# Nanobody substitutions at the surface of ribosome-binding factor A

The target was ribosome-binding factor A from a Pseudomonadota bacterium.

Target sequence: MREFKRSERVGDMIHHEVSNILLFEINDPRVEMITVTGIKVSDDLRHANIYYSLIGDKKRWDDAKEGLSSSKGYIKRQLAKRLEMRYIPDVHFHEDRTMEKGERIDTILHKLDHSKNDG

Starting nanobody, numbered sequentially along the chain: QVQLQESGGGLVQAGGSLRLSCAASGGTISNLNMGWFRQAPGKEREFVAASGRRRRNTYYADSVRGRFTISRDNAKNTVYLEMNSLKPEDTAVYYCAAIPPVVYSFTSPPGYDFWGQGTQVTVSS

Folding the sequences together gives this model.
Amino acid sequence: MREFKRSERVGDMIHHEVSNILLFEINDPRVEMITVTGIKVSDDLRHANIYYSLIGDKKRWDDAKEGLSSSKGYIKRQLAKRLEMRYIPDVHFHEDRTMEKGERIDTILHKLDHSKNDG
Amino acid sequence: QVQLQESGGGLVQAGGSLRLSCAASGGTISNLNMGWFRQAPGKEREFVAASGRRRRNTYYADSVRGRFTISRDNAKNTVYLEMNSLKPEDTAVYYCAAIPPVVYSFTSPPGYDFWGQGTQVTVSS
């Protein structure tokens, strides 16, 4: 695997920096305890889609959405500074509920007597 | 792979107390965000409490605030839910949940189950 797209390398760097910013630099209680579950950067490097999850109720999800929206400018400015890029992708946040659905998917597989691989 | 097992449920009278435990195996809880949910018969699973990996990051559903306390014991690799002033409406199966603060890899399955198996709490009048 010697051929990496620039978008994959930028995506990895953005994932690292966004996670650090959310974990250590944002003091907004609405974004505390958010898990970044993945990032997809478009091939043209113009869009960073950041997926997030959390343990909470509807109010916590709504608060997180508002907190991330209000933190977006700060996050973009810090990315520009840390990545030394002339042009920073637009940042988009998406709820990731797949872990909740994964529990349901596992239930379906058990009803079909499917052998579960825990490795 | 981290697995979660709940214990400590049972039958208790209204106004009573219980402490639930969620023991983790196959990995440590120190880097995990943890929480409790519950499901009463005929209802959707609902959030109860969450604890971030930093001890002071806790959140509670409005219905349990002031009565329930989530805590951790890293030496026992266990998360607790101390339930006081129990009401009949607290009757439910209680589930532990865990998620790391960062999931970096799209290409590897997570090394944990999100849900435990549940423990029944029944609060009688």

The starting design surrounded target Ile55 with framework residues Phe37 and Phe47 and loop residues Ala50, Ile99 and Phe114. Its Asn33, Asn57 and Tyr59 met target Met33. In CDR3, the backbones of Pro100 and Val103 hydrogen-bonded to the target strand at Thr35 and Val36, respectively.

All structures and binding changes here were computed by a structure prediction model, not measured. Each mutant was made from, and compared with, the best design so far, called the working design.

## V102G/V103G

Val102 rested against target Ser19, while the Val103 backbone bonded to target His15 and Val36. Computed binding fell sharply, and no reliable pose emerged. Glycine can make the same backbone bonds, so lost packing or a floppier loop was the likelier cause.

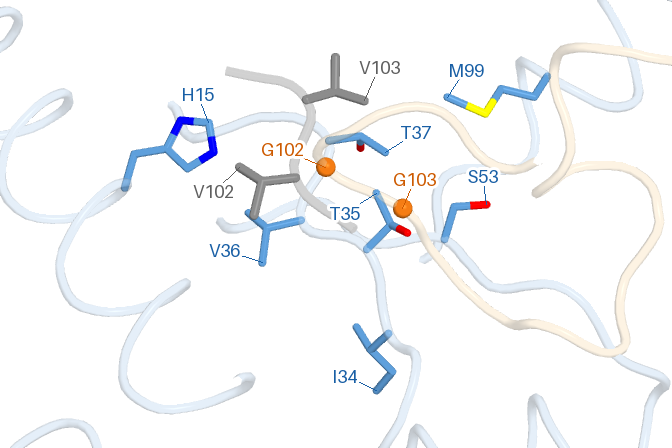
V102G/V103G overlaid on the earlier pose near target His15, Thr35 and Val36, with old side chains gray, new ones orange and target residues blue. Here and below, any dashes link polar atoms that lie close in one sampled model; the text goes by what most predictions agree on, which may be fewer bonds.

## M34L/Y104L

Met34 in CDR1 grazed target Ile55, and Tyr104 in CDR3 lay against target His15. The mutant underperformed badly in silico, with no dependable placement. Leucine could have fitted poorly at either site.

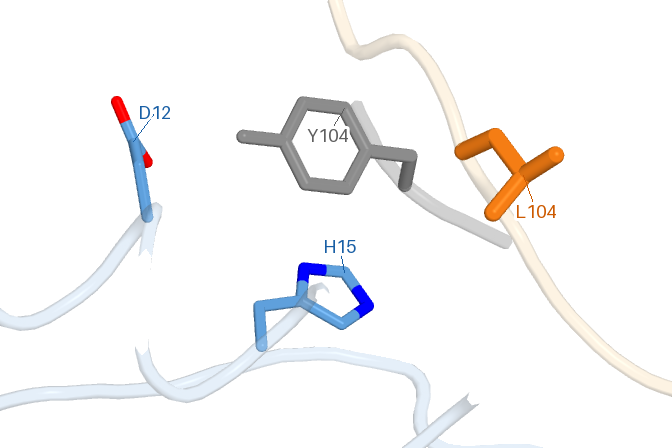
Y104L beside target Asp12 and His15.

## M34Q

Only Met34, at the fringe of target Ile55, was changed. Glutamine was predicted to be very harmful, leaving the pose uncertain. So faint a contact explains little, but this methionine usually faces the nanobody's core, where a polar amide could unsettle CDR1.

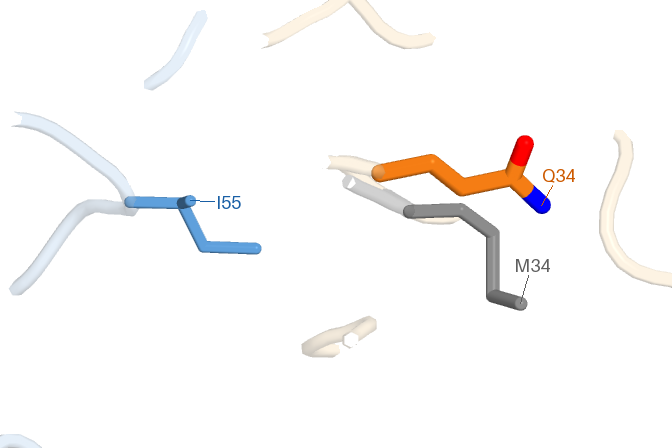
M34Q near target Ile55.

## Y104R

Arginine replaced the tyrosine lying against target His15. This mutant was predicted to bind far worse and had no credible pose. A flexible cation may be a poor substitute for an aromatic ring beside histidine.

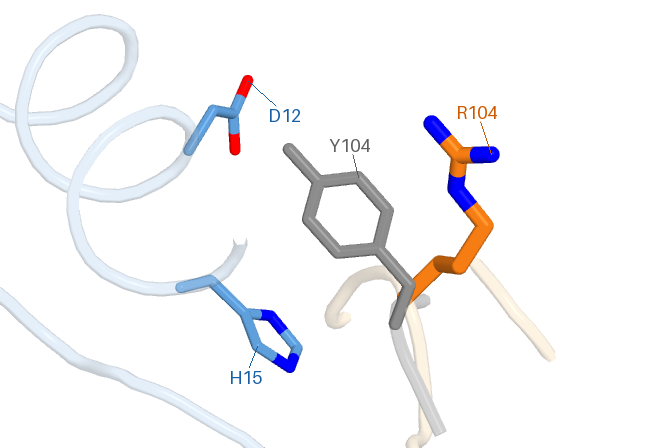
Y104R overlaid on the earlier pose, with target Asp12 and His15.

## R53W/T107P

Arg53 in CDR2 brushed target Phe24, while Thr107 in CDR3 had no lasting target contact. Computed binding went up, and the mutant became the working design. Trp53 settled against target Leu23, binder Arg55 gained a salt bridge to target Glu32, and Pro107 made no steady contact. An indole plausibly suited this hydrophobic patch, although proline might also have helped by stiffening CDR3.

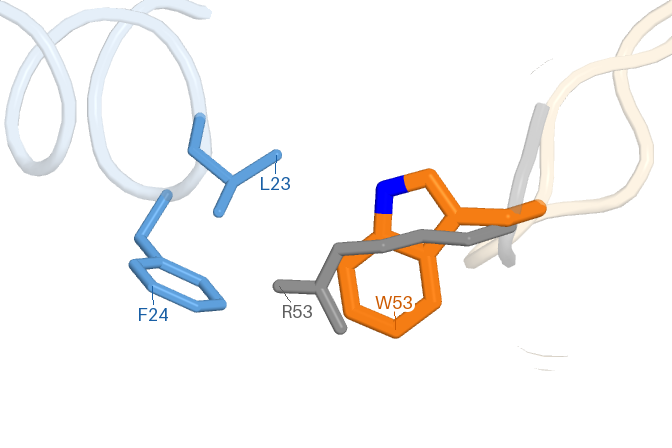
R53W beside target Leu23 and Phe24.

## N33Q/G52L

Asn33 lay against target Met33 and hydrogen-bonded to its backbone, while Gly52 only skimmed that residue. The pair was predicted to impair binding severely. Gln33 kept the bond and added another to the backbone of target Ile55, and Leu52 contacted target Met33. However, binder Tyr59 lost its bond to target Pro29, and Val103 and Phe114 lost packing. The added bulk may have displaced established contacts.

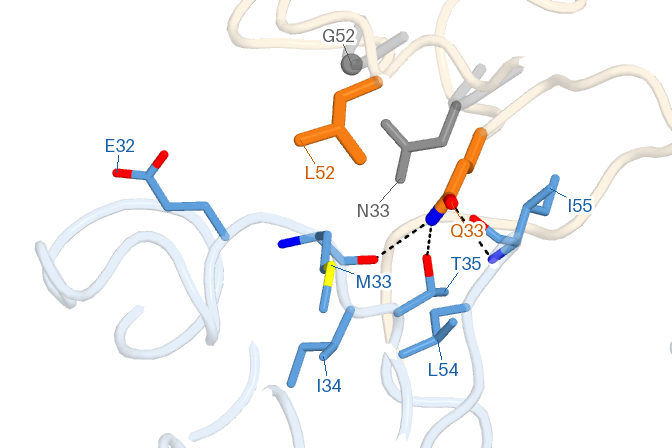
N33Q/G52L around target Met33 and Ile55.

## G52L/P100A

Gly52 bordered target Met33, and the Pro100 backbone bonded to target Thr35. The mutant underperformed in silico. Ala100 kept that bond and Leu52 reached target Met33, but the pose shifted, breaking hydrogen bonds from binder Asn57 to target Glu32 and binder Tyr59 to target Pro29. Crowding by leucine was a possible cause.

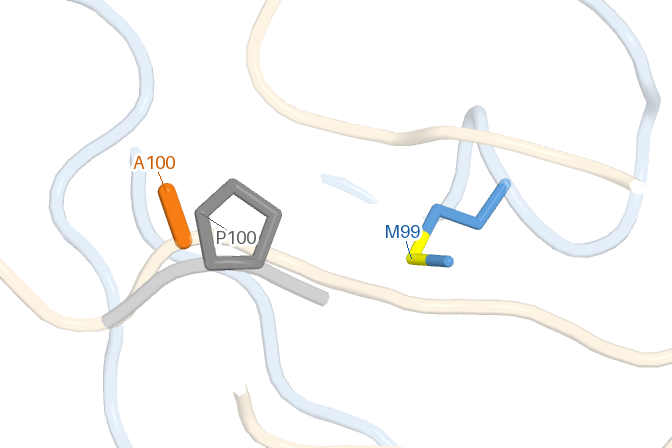
P100A near target Met99.

## P100A

Pro100, the backbone partner of target Thr35, was replaced alone. Alanine was predicted to be harmless, and the working design stayed unchanged. The backbone bond survived. Binder Phe114 lost its packing, apparently offset as Tyr104 bonded to target Asn20, Tyr112 met target Thr37 and Asp113 met target Met99. This implicated G52L in the preceding loss.

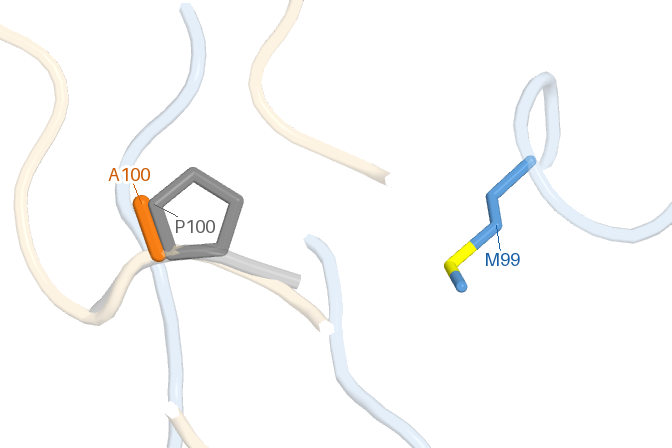
P100A alone, with target Met99.

## G35R/G52L

These glycines lightly touched target Ile55 and Met33, respectively. Computed binding dropped steeply, and the model found no convincing pose. Leu52 was already suspect, and arginine may have added unwelcome bulk and charge beside the target's isoleucine.

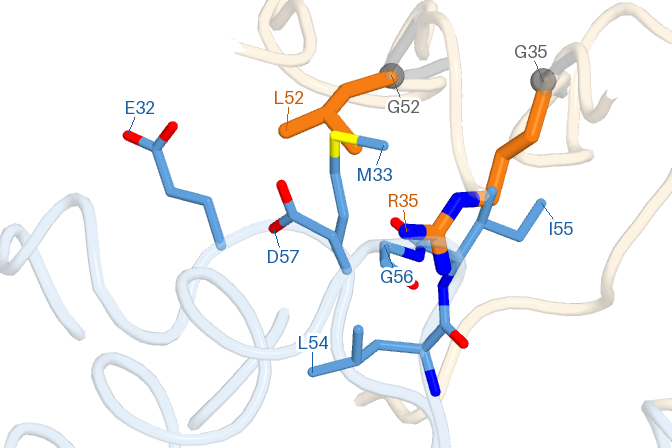
G35R/G52L overlaid on the earlier pose near target Met33 and Ile55.

## A50L/I99T

Ala50 contacted target Ile55, and binder Ile99 spanned target Thr35, Ile55 and Met99. The mutant was predicted to bind much worse, without a trustworthy pose. Leucine may have overfilled one side of the hydrophobic cradle, or threonine may have left the other too small and polar.

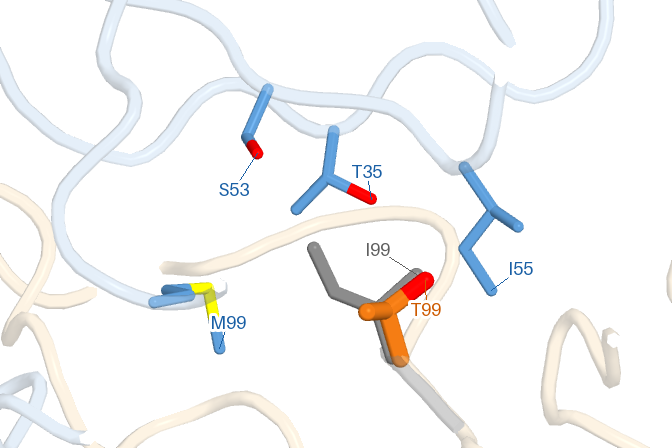
I99T overlaid on the earlier pose among target Thr35, Ser53, Ile55 and Met99.

## V102P/S108Q

Val102 made glancing contacts with target Ser19, Leu23 and Thr35, and Ser108 with target Leu109. Computed binding hardly moved, and neither substitution was kept. In a shifted pose, Pro102 leaned on target Ser19, Gln108 had no steady partner, and binder Pro100 lost its bond to target Thr35. New packing, including binder Ile99 against target Leu54, perhaps compensated.

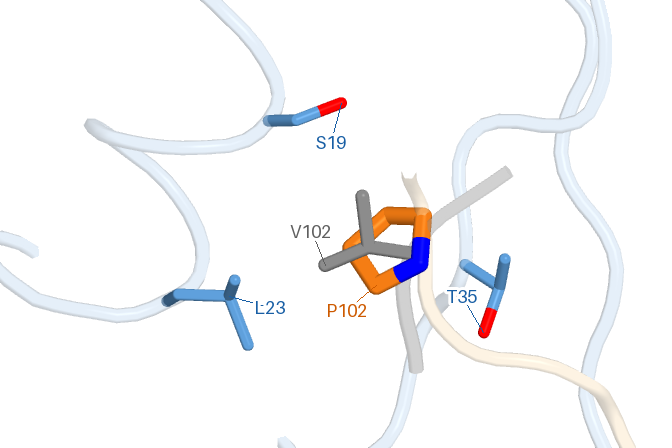
V102P near target Ser19, Leu23 and Thr35.

## P101A

Pro101 in CDR3 pressed against target Leu23. Alanine was predicted to improve binding and entered the working design. It touched target Leu23, Ile34 and Thr35 only lightly, while binder Ile99 gained contact with target Ser53. Removing proline's backbone constraint may have let the loop seat better.

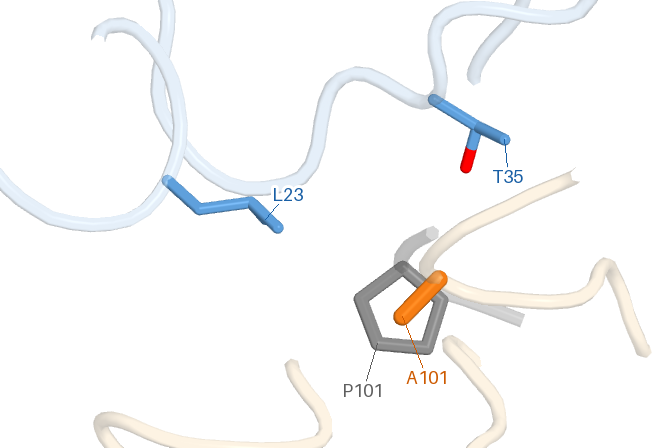
P101A beside target Leu23 and Thr35.

## A101L

Leucine replaced the alanine that skirted target Leu23, Ile34 and Thr35. The mutant performed about equally in silico, so alanine was retained. The pose shifted, yet leucine made the same light contacts, suggesting that freedom from proline mattered more here than side-chain size.

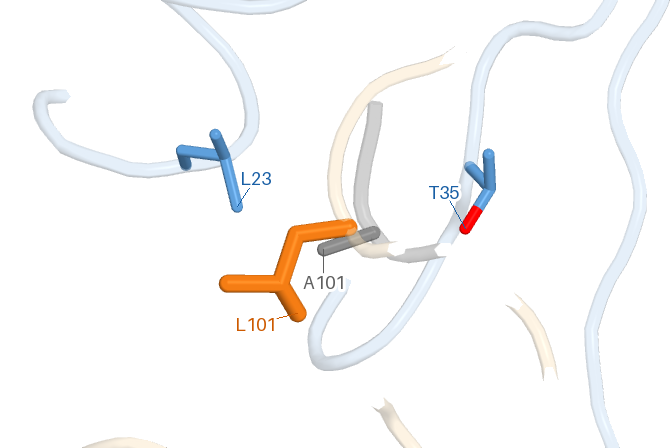
A101L beside target Leu23 and Thr35.

## P100A/F106V

Pro100 bonded to target Thr35 and lay against target Met99, while Phe106 just reached target Thr37. The pair was predicted to be helpful and was carried forward. Ala100 kept the backbone bond, and Val106 had no persistent contact. Binder Tyr112 and Asp113 again gained packing as Phe114 lost it, and Arg65 approached the like-charged target Lys59. Because P100A had been neutral earlier, the gain may have depended on F106V or the neighboring Ala101. The contacts did not settle this.

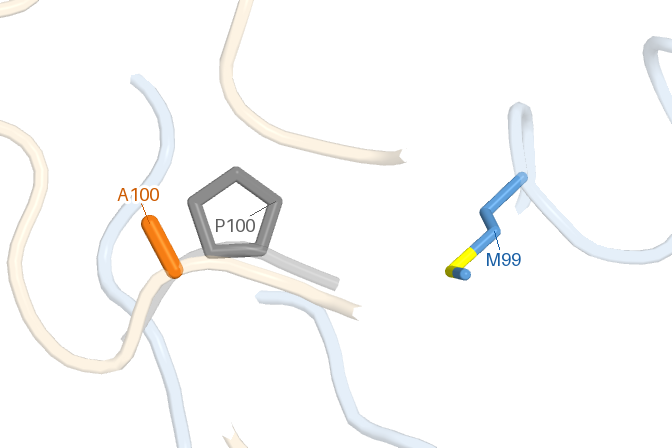
P100A in the double mutant, near target Met99.

## G35N/V102K

Gly35 sat at the edge of target Ile55, and Val102 now rested on target Leu23. Computed binding went down drastically, with no well-defined pose. Both substitutions put polar groups beside hydrophobic target residues, and either could have been responsible.

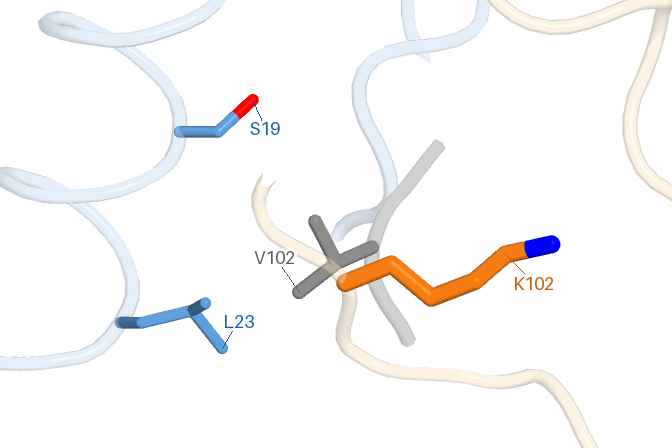
V102K near target Ser19 and Leu23.

## G35K/Y59V

Gly35 adjoined target Ile55, and Tyr59 in CDR2 covered target Met33 and Arg60. The pair was predicted to be highly harmful, and the mutant could not be placed reliably. Valine removed a broad aromatic surface, while lysine may have crowded position 35. Every enlargement of that glycine had accompanied a large loss, though none was tested alone.

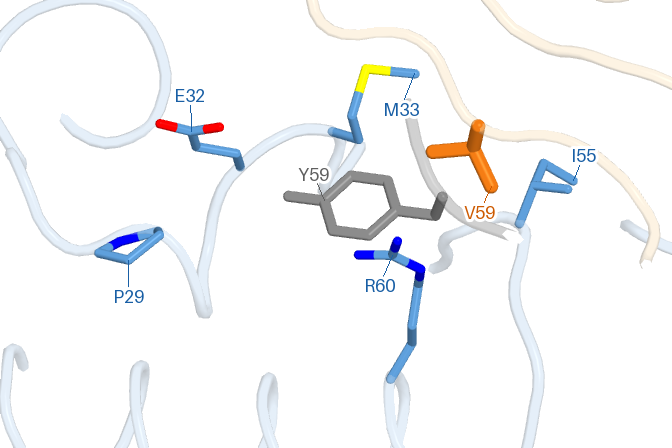
Y59V near target Pro29, Met33 and Arg60.

## The final design and the target's preferences

The best design carried R53W/P100A/P101A/F106V/T107P and was predicted to bind far better than the start, with a confidently modelled interface.

Final sequence: QVQLQESGGGLVQAGGSLRLSCAASGGTISNLNMGWFRQAPGKEREFVAASGWRRRNTYYADSVRGRFTISRDNAKNTVYLEMNSLKPEDTAVYYCAAIAAVVYSVPSPPGYDFWGQGTQVTVSS

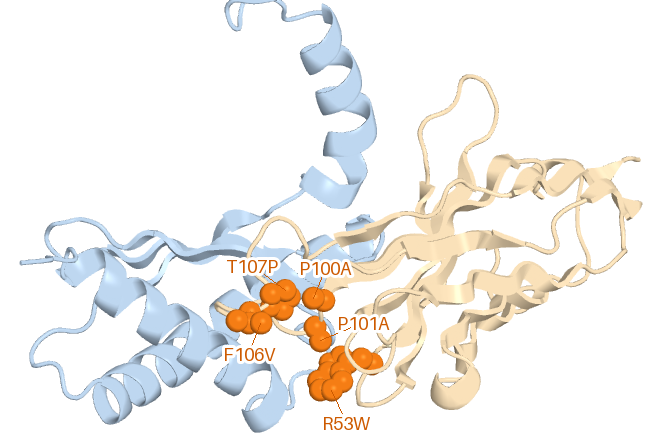
The final complex, with the target pale blue, the binder pale orange and side chains that differ from the start as orange spheres.

The predictions favored a hydrophobic cradle for target Ile55, built from binder Phe37, Phe47, Ala50 and Ile99. Target Met33 was held by binder Asn33, Asn57 and aromatic Tyr59, and target Leu23 by nonpolar Trp53 and Val102. Binder Arg55 and Asp62 supplied complementary charges for target Glu32 and Lys59.

In CDR3, the favored arrangement had backbone bonds from positions 100 and 103 to target Thr35 and His15, alanine or leucine rather than proline at 101, and tyrosine at 104 beside target His16 and Asn20.

The single substitutions argued against glutamine at binder position 34 and arginine at 104. Less directly, the paired ones argued against enlarging Gly35, Ala50 or Gly52, stripping both valines from 102 and 103, or placing polar side chains against the target's Ile55 and Leu23.